The target is a CdiI immunity protein domain-containing protein from Amycolatopsis.

Target sequence: MTEFERYLRRAAEYHDDHPDQREGQAAFNQLKRERPDLAAEIRGTDLDPFDDSERLPAFLDHLATRMTRTVHLHPGKATA

Starting nanobody, numbered sequentially along the chain: EVQLVESGGGLVQAGGSLRLSCVASGIISGIKYMAWYRQPPGNERDWVATILGKVNVYADSVKGRFTVSRDNAKNTLYLQMNSLEPEDTATYYCWDIRSQIWGQGTLVTVSS

This is the structural model for those sequences.
Amino acid sequence: MTEFERYLRRAAEYHDDHPDQREGQAAFNQLKRERPDLAAEIRGTDLDPFDDSERLPAFLDHLATRMTRTVHLHPGKATA
Amino acid sequence: EVQLVESGGGLVQAGGSLRLSCVASGIISGIKYMAWYRQPPGNERDWVATILGKVNVYADSVKGRFTVSRDNAKNTLYLQMNSLEPEDTATYYCWDIRSQIWGQGTLVTVSS
Repeated sequence: MTEFERYLRRAAEYHDDHPDQREGQAAFNQLKRERPDLAAEIRGTDLDPFDDSERLPAFLDHLATRMTRTVHLHPGKATA
Repeated sequence: EVQLVESGGGLVQAGGSLRLSCVASGIISGIKYMAWYRQPPGNERDWVATILGKVNVYADSVKGRFTVSRDNAKNTLYLQMNSLEPEDTATYYCWDIRSQIWGQGTLVTVSS
């Protein structure tokens, strides 16, 4: 599993826990929690989806190119 | 428990279209966070597209050609693939992001 795939799972979990947030807001807030360096780069740029969820496609595409390292699954989950 | 079943794969000529389906069961809150991946022969799985709540996101290689959608009544995720190219040849998988369950895949072969 890649860092980007793990981020997508965590962003989905975060949004379920914060259902009042827009998709772009939740996605940015989750990025800030796990990659504050990338969040700082993106904040206030045209990739920042926080106030504009229409930016999510460009934001997630950018993360997919930056979050490419292989990460391990959670303890207690087996690889299929 | 989540189960995902893909269908709609087959052989198609370059420039053609296919629509893939992924029927989900066991998702209590409905389809909210799901993705399509593909595995070309002899290669690793590549991300294709994601539904993230109300937003659809696409890899650069498929933007403008592929569209994701869902049908709430049928608990089904779709991938509409247009302007298919031989490089789109792969086994296509749906993935439920929350549960991390994968479907078994459906083969798409695009011939020149």

All structures and changes in binding described here are predicted by computation, not measured.

## Trial 1: positions 52 and 54

Editing Leu52 to Tyr and Lys54 to Ser in the binder's CDR2 gives a predicted gain, and the variant becomes the incumbent. Leu52 only grazes the target, whereas Tyr52 lies against target Ala11, Ala12 and Leu56 and hydrogen-bonds to the Ala11 backbone. Ser54 keeps the backbone hydrogen bond to target Glu23 and adds one from its side chain. These contacts may outweigh the bonds that binder Lys32 and Tyr33 lose with target Asp16 as the pose shifts, but neither edit can be credited alone.

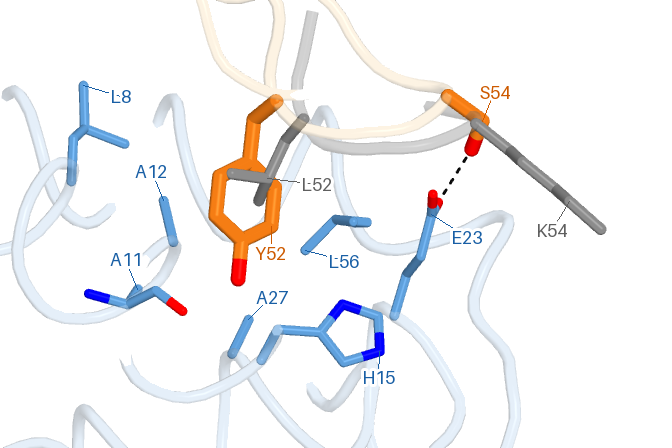
Leu52 to Tyr and Lys54 to Ser near target Ala11, Ala12, Glu23 and Leu56, with old side chains gray, new ones orange and target residues blue. These views use one predicted model apiece and draw its polar contacts as dashes; a bond that most other predictions lack is treated as absent in the text.

## Trial 2: positions 52 and 57

With Tyr52 to Asn and Val57 to Phe, the nanobody is predicted to bind far worse. No reliable pose emerges, so the new contacts are unknown. Asparagine may be too small and polar to replace the tyrosine ring, and phenylalanine may crowd the spot where valine meets target Phe4 and Leu60.

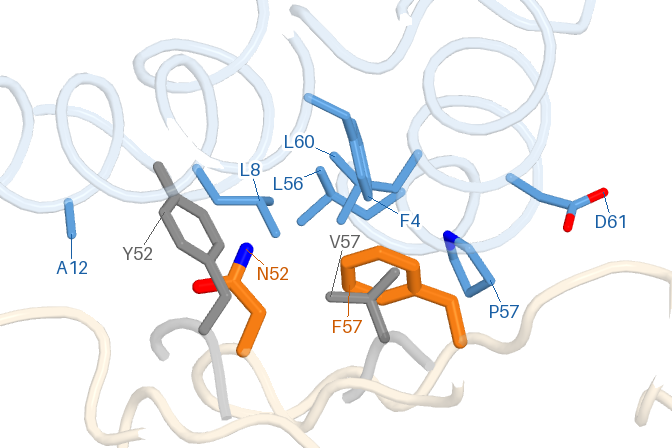
Tyr52 to Asn and Val57 to Phe, with target Phe4, Ala12, Leu56 and Leu60.

## Trial 3: positions 50 and 98

Thr50 to Ala in CDR2 and Arg98 to Thr in CDR3 leave predicted affinity about level, and the incumbent stays. Ala50 gives up threonine's contact with target Leu8. Arg98 only brushes target Asp16, and Thr98 is similarly loose against target Arg9, Ala12 and Glu13. In the shifted pose, binder Tyr52 picks up Leu8, which may offset what is lost.

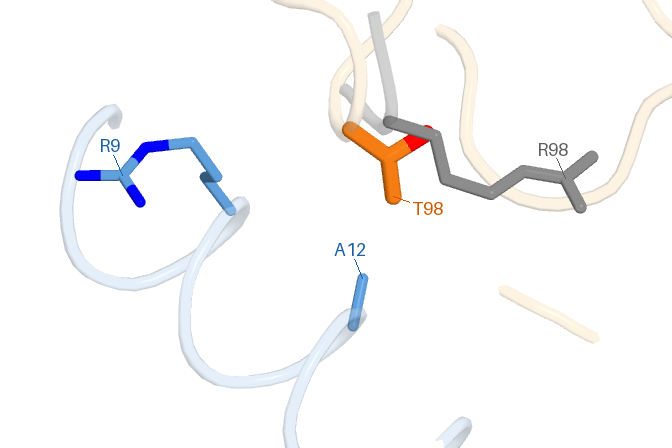
Arg98 to Thr near target Arg9 and Ala12, with the old binder laid onto the new pose.

## Trial 4: position 57

Val57 to Leu in CDR2 is expected to enhance affinity and is carried forward. Both side chains rest on target Phe4 and Leu60, but the longer leucine may fit this hydrophobic patch better. The pose also shifts: binder Tyr52 trades target Leu56 for Leu8 and hydrogen-bonds to the Ala12 backbone, binder Arg98 reaches Ala12, and binder Trp47 leaves target Phe4 and Glu5. The gain may partly reflect this reseating.

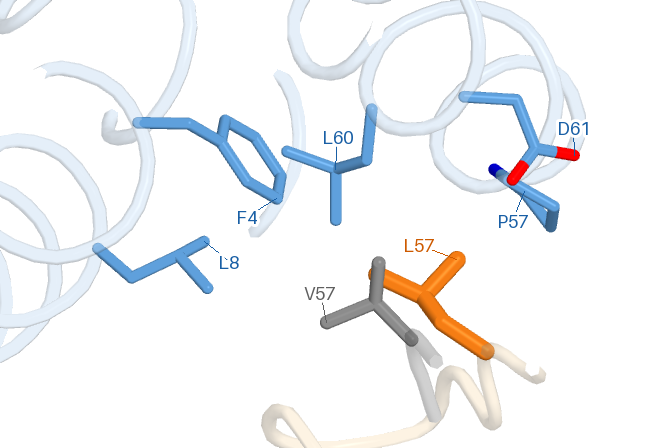
Val57 to Leu among target Phe4, Leu8, Pro57, Leu60 and Asp61.

## Trial 5: positions 33 and 57

When Tyr33 to Thr in CDR1 is paired with Leu57 to Trp, predicted affinity falls sharply. Thr33 retains the contact with target Ala12. Trp57 extends beyond target Phe4 and Leu60 to Pro57 and Asp61, while binder Tyr52 loses Leu60. The bulky indole may disturb neighbouring packing despite touching more of the target, although removing the Tyr33 ring could also matter.

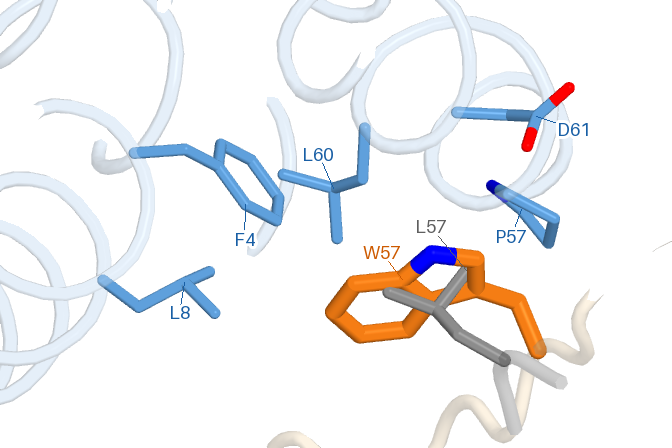
Leu57 to Trp beside target Phe4, Pro57, Leu60 and Asp61.

## Trial 6: position 52

The Tyr52 to Phe variant ranks lower than the incumbent. Phenylalanine preserves the ring's contacts with target Leu8, Ala11, Ala12 and Leu60, but cannot make the hydrogen bond to the Ala12 backbone. Because only the hydroxyl is removed, the comparison suggests that this bond adds something beyond aromatic packing.

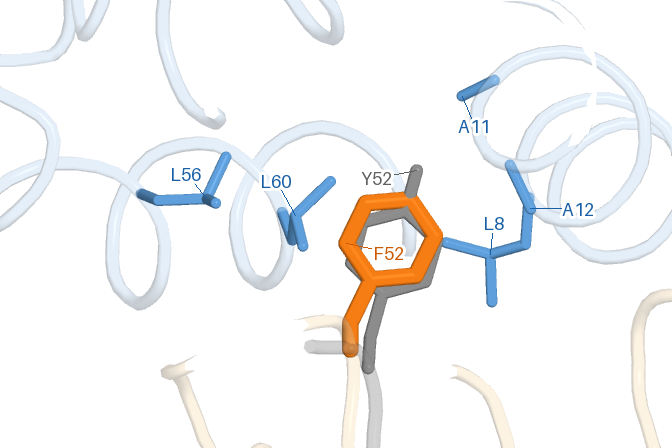
Tyr52 to Phe among target Leu8, Ala11, Ala12, Leu56 and Leu60.

## Trial 7: positions 33 and 52

Tyr33 to Arg together with Tyr52 to Arg produces a large predicted loss. In the incumbent, both tyrosines lie against target Ala12, and Tyr52 also covers the nonpolar residues nearby. Flexible, charged side chains probably suit that surface poorly, but the variant cannot be placed with confidence, so no contacts confirm this.

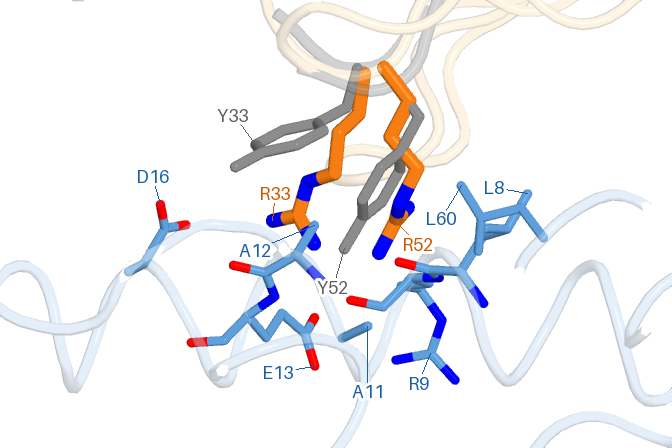
Tyr33 to Arg and Tyr52 to Arg laid onto the earlier design's pose, near target Leu8, Ala12, Asp16 and Leu60.

## Trial 8: positions 53 and 57

The CDR2 edits Gly53 to Arg and Leu57 to Asn are expected to reduce affinity greatly. Where glycine only skims target Glu23, Arg53 lies against it, hydrogen-bonds to target His15 and forms a salt bridge with Asp16. Asn57 leaves target Phe4 and Leu60 and hydrogen-bonds to Asp61 and the Pro57 backbone. The new polar bonds may fail to repay the lost hydrophobic contact, or the loop may need glycine's flexibility.

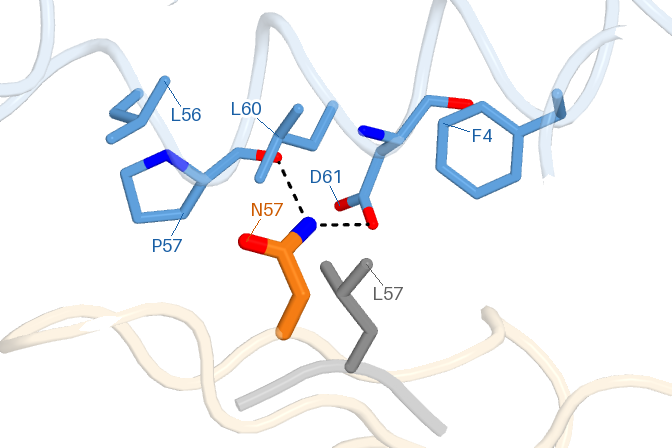
Leu57 to Asn near target Phe4, Pro57, Leu60 and Asp61.

## Trial 9: positions 52 and 55

A variant carrying Tyr52 to Leu and Val55 to Gln ranks far lower. Leu52 keeps target Leu60 but loses Leu8, Ala11 and Ala12, along with the hydrogen bond. Gln55 stays on target Leu56 and Pro57 but lacks valine's contact with Leu60. The pose shifts, bringing binder Asp60 close to target Asp61, so both sparser packing and charge repulsion could contribute.

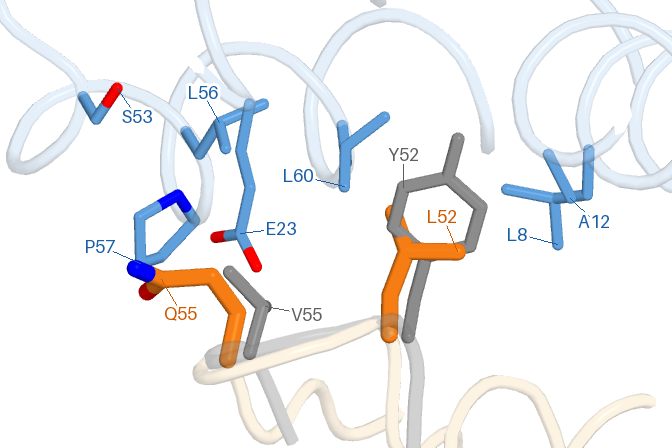
Tyr52 to Leu and Val55 to Gln, with target Leu8, Ala12, Leu56, Pro57 and Leu60.

## Trial 10: position 54

With Ser54 to Asn alone, predicted affinity falls steeply. Serine hydrogen-bonds to target Glu23 through both backbone and side chain, whereas asparagine makes no lasting contact with the target. Binder Tyr33 gains a bond to Glu23, apparently without compensating. Serine's short hydroxyl-bearing side chain seems to meet the carboxylate in a geometry that the amide does not reproduce.

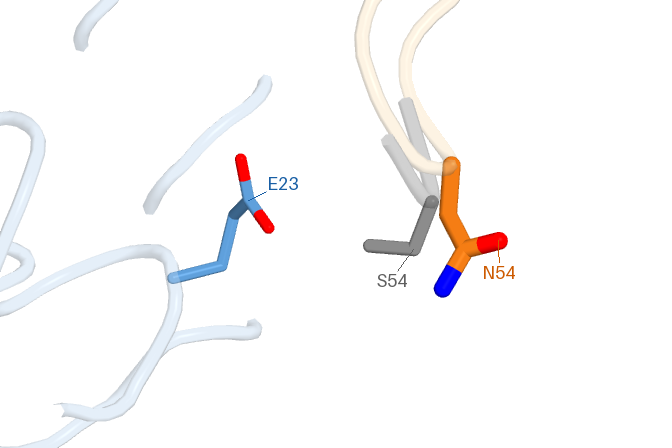
Ser54 to Asn beside target Glu23.

## Trial 11: position 100

Changing Gln100 to Tyr in CDR3 yields a design that is predicted to bind worse. Tyrosine keeps glutamine's contact with target Arg9, adds a hydrogen bond to it and reaches target Met1. These contacts do not explain the loss.

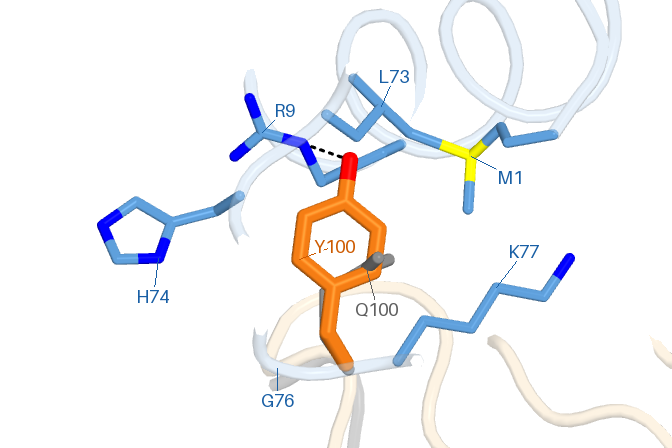
Gln100 to Tyr with target residues including Met1 and Arg9.

## Trial 12: positions 57 and 98

Combining Leu57 to Trp with Arg98 to Tyr brings a large predicted loss. Trp57 gains target Pro57 and a hydrogen bond to Asp61 but leaves Phe4, and binder Tyr52 again loses target Leu60. Tyr98 rests on target Ala12 and Glu13 without the salt bridge that the incumbent's arginine makes to Asp16. The resemblance to trial 5 suggests that tryptophan is too bulky here, though neither trial isolates it.

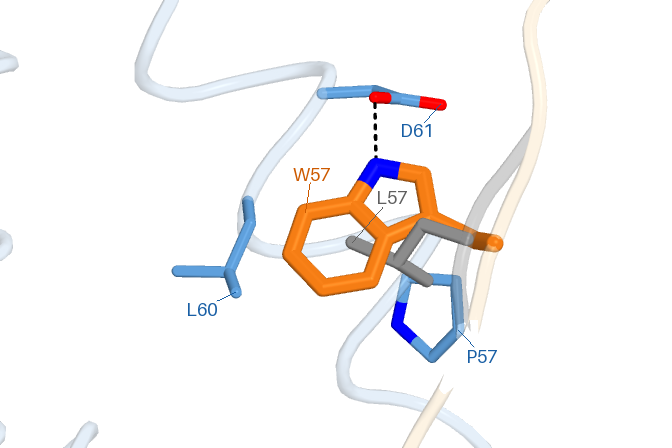
Leu57 to Trp near target Pro57, Leu60 and Asp61, with the old binder laid onto the new pose.

## Trial 13: positions 52 and 57

After Tyr52 to Lys and Leu57 to Ile, the nanobody is predicted to bind much worse. Its position on the target is too uncertain to assign contacts. Lysine puts a charge where the ring covered a largely nonpolar surface, a plausible cause, but isoleucine's different branching may also fit target Phe4 and Leu60 less well.

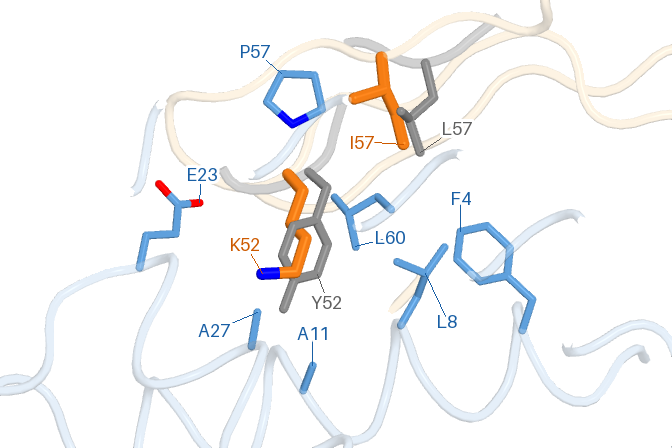
Tyr52 to Lys and Leu57 to Ile, with target Phe4, Leu8, Ala11 and Leu60.

## Trial 14: positions 30 and 55

With Gly30 to Ser in CDR1 and Val55 to Ala in CDR2, predicted affinity rises, and both edits join the incumbent. Binder residue 30 makes no persistent target contact in either form. Ala55 keeps target Leu56 and Pro57 but releases Leu60, while binder Tyr52 regains Leu56. The smaller side chain may make room for the ring, or serine may steady CDR1; the two effects are not separated.

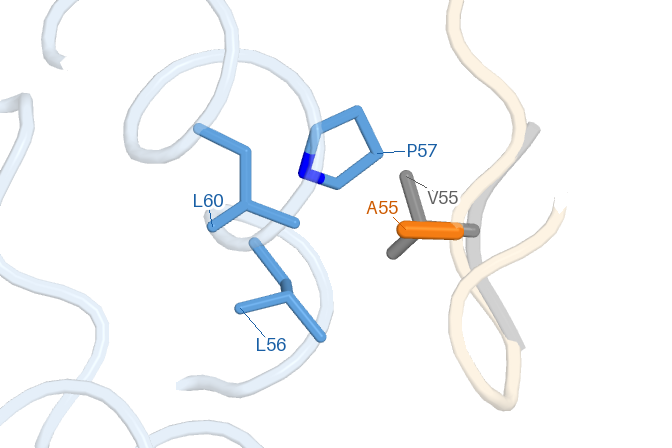
Val55 to Ala beside target Leu56, Pro57 and Leu60.

## Trial 15: position 95

The CDR3 edit Trp95 to Tyr ranks about the same and is not kept. Tryptophan lies against target Met1 and Glu5, whereas tyrosine only grazes Met1. Losing that packing at no clear cost suggests that it contributes little.

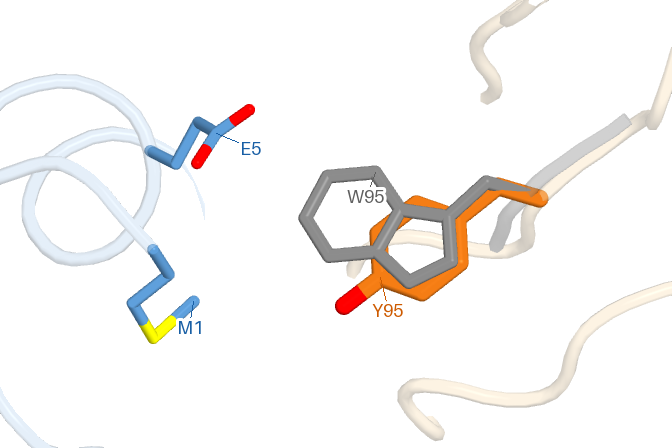
Trp95 to Tyr near target Met1 and Glu5.

## Trial 16: positions 52 and 55

Tyr52 to Leu with Ala55 to Glu is expected to reduce affinity severely. No dependable model of the complex results. Leucine lacks the ring and hydroxyl that engage the target helix around Ala12, and glutamate would bring a charge beside the nonpolar target residues Leu56 and Pro57. Either could be responsible.

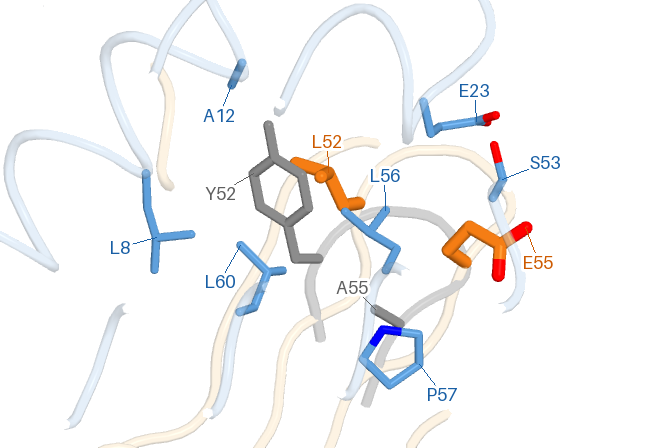
Tyr52 to Leu and Ala55 to Glu, with target Leu8, Ala12, Leu56, Pro57 and Leu60.

## The final design

The best design is the incumbent from trial 14, which is predicted to bind far better than the starting nanobody. It carries Gly30 to Ser, Leu52 to Tyr, Lys54 to Ser, Val55 to Ala and Val57 to Leu.

Final sequence: EVQLVESGGGLVQAGGSLRLSCVASGIISSIKYMAWYRQPPGNERDWVATIYGSANLYADSVKGRFTVSRDNAKNTLYLQMNSLEPEDTATYYCWDIRSQIWGQGTLVTVSS

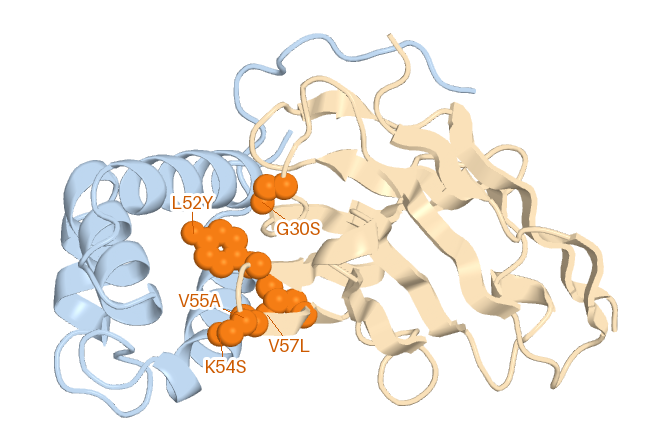
The final complex, with the target pale blue, the binder pale orange and side chains that differ from the start shown as orange spheres.

## What the predictions favor

The predictions favor a CDR2 that closely fits the nonpolar faces of the target's helices. At binder position 52 they favor tyrosine, with its ring against target Leu8, Ala11, Ala12, Leu56 and Leu60 and its hydroxyl bonded to the Ala12 backbone. Position 54 does best with serine, bonded to target Glu23, and position 57 with a medium-sized aliphatic side chain, leucine, on target Phe4, Pro57 and Leu60. Single edits support each of these choices. A small alanine at 55 also appears suitable, though it is tested only alongside Ser30.

Around this core, binder Tyr33 rests on target Ala12, framework Tyr37 hydrogen-bonds to target Glu5, binder Ile97 covers target Leu8 and Arg9, and binder Arg98 pairs with target Asp16. None of these is tested alone. Glutamine is favored over tyrosine at binder position 100, while position 95 accepts tryptophan or tyrosine.

The predictions disfavor removing the Tyr52 hydroxyl or placing asparagine at 54. On the less direct evidence of paired edits, they also disfavor charged or smaller non-aromatic residues at 52, long polar ones at 55, and aromatic or polar ones at 57. Added contacts do not reliably improve predicted binding, and the favored designs preserve both the CDR2 hydrophobic packing and its hydrogen bonds.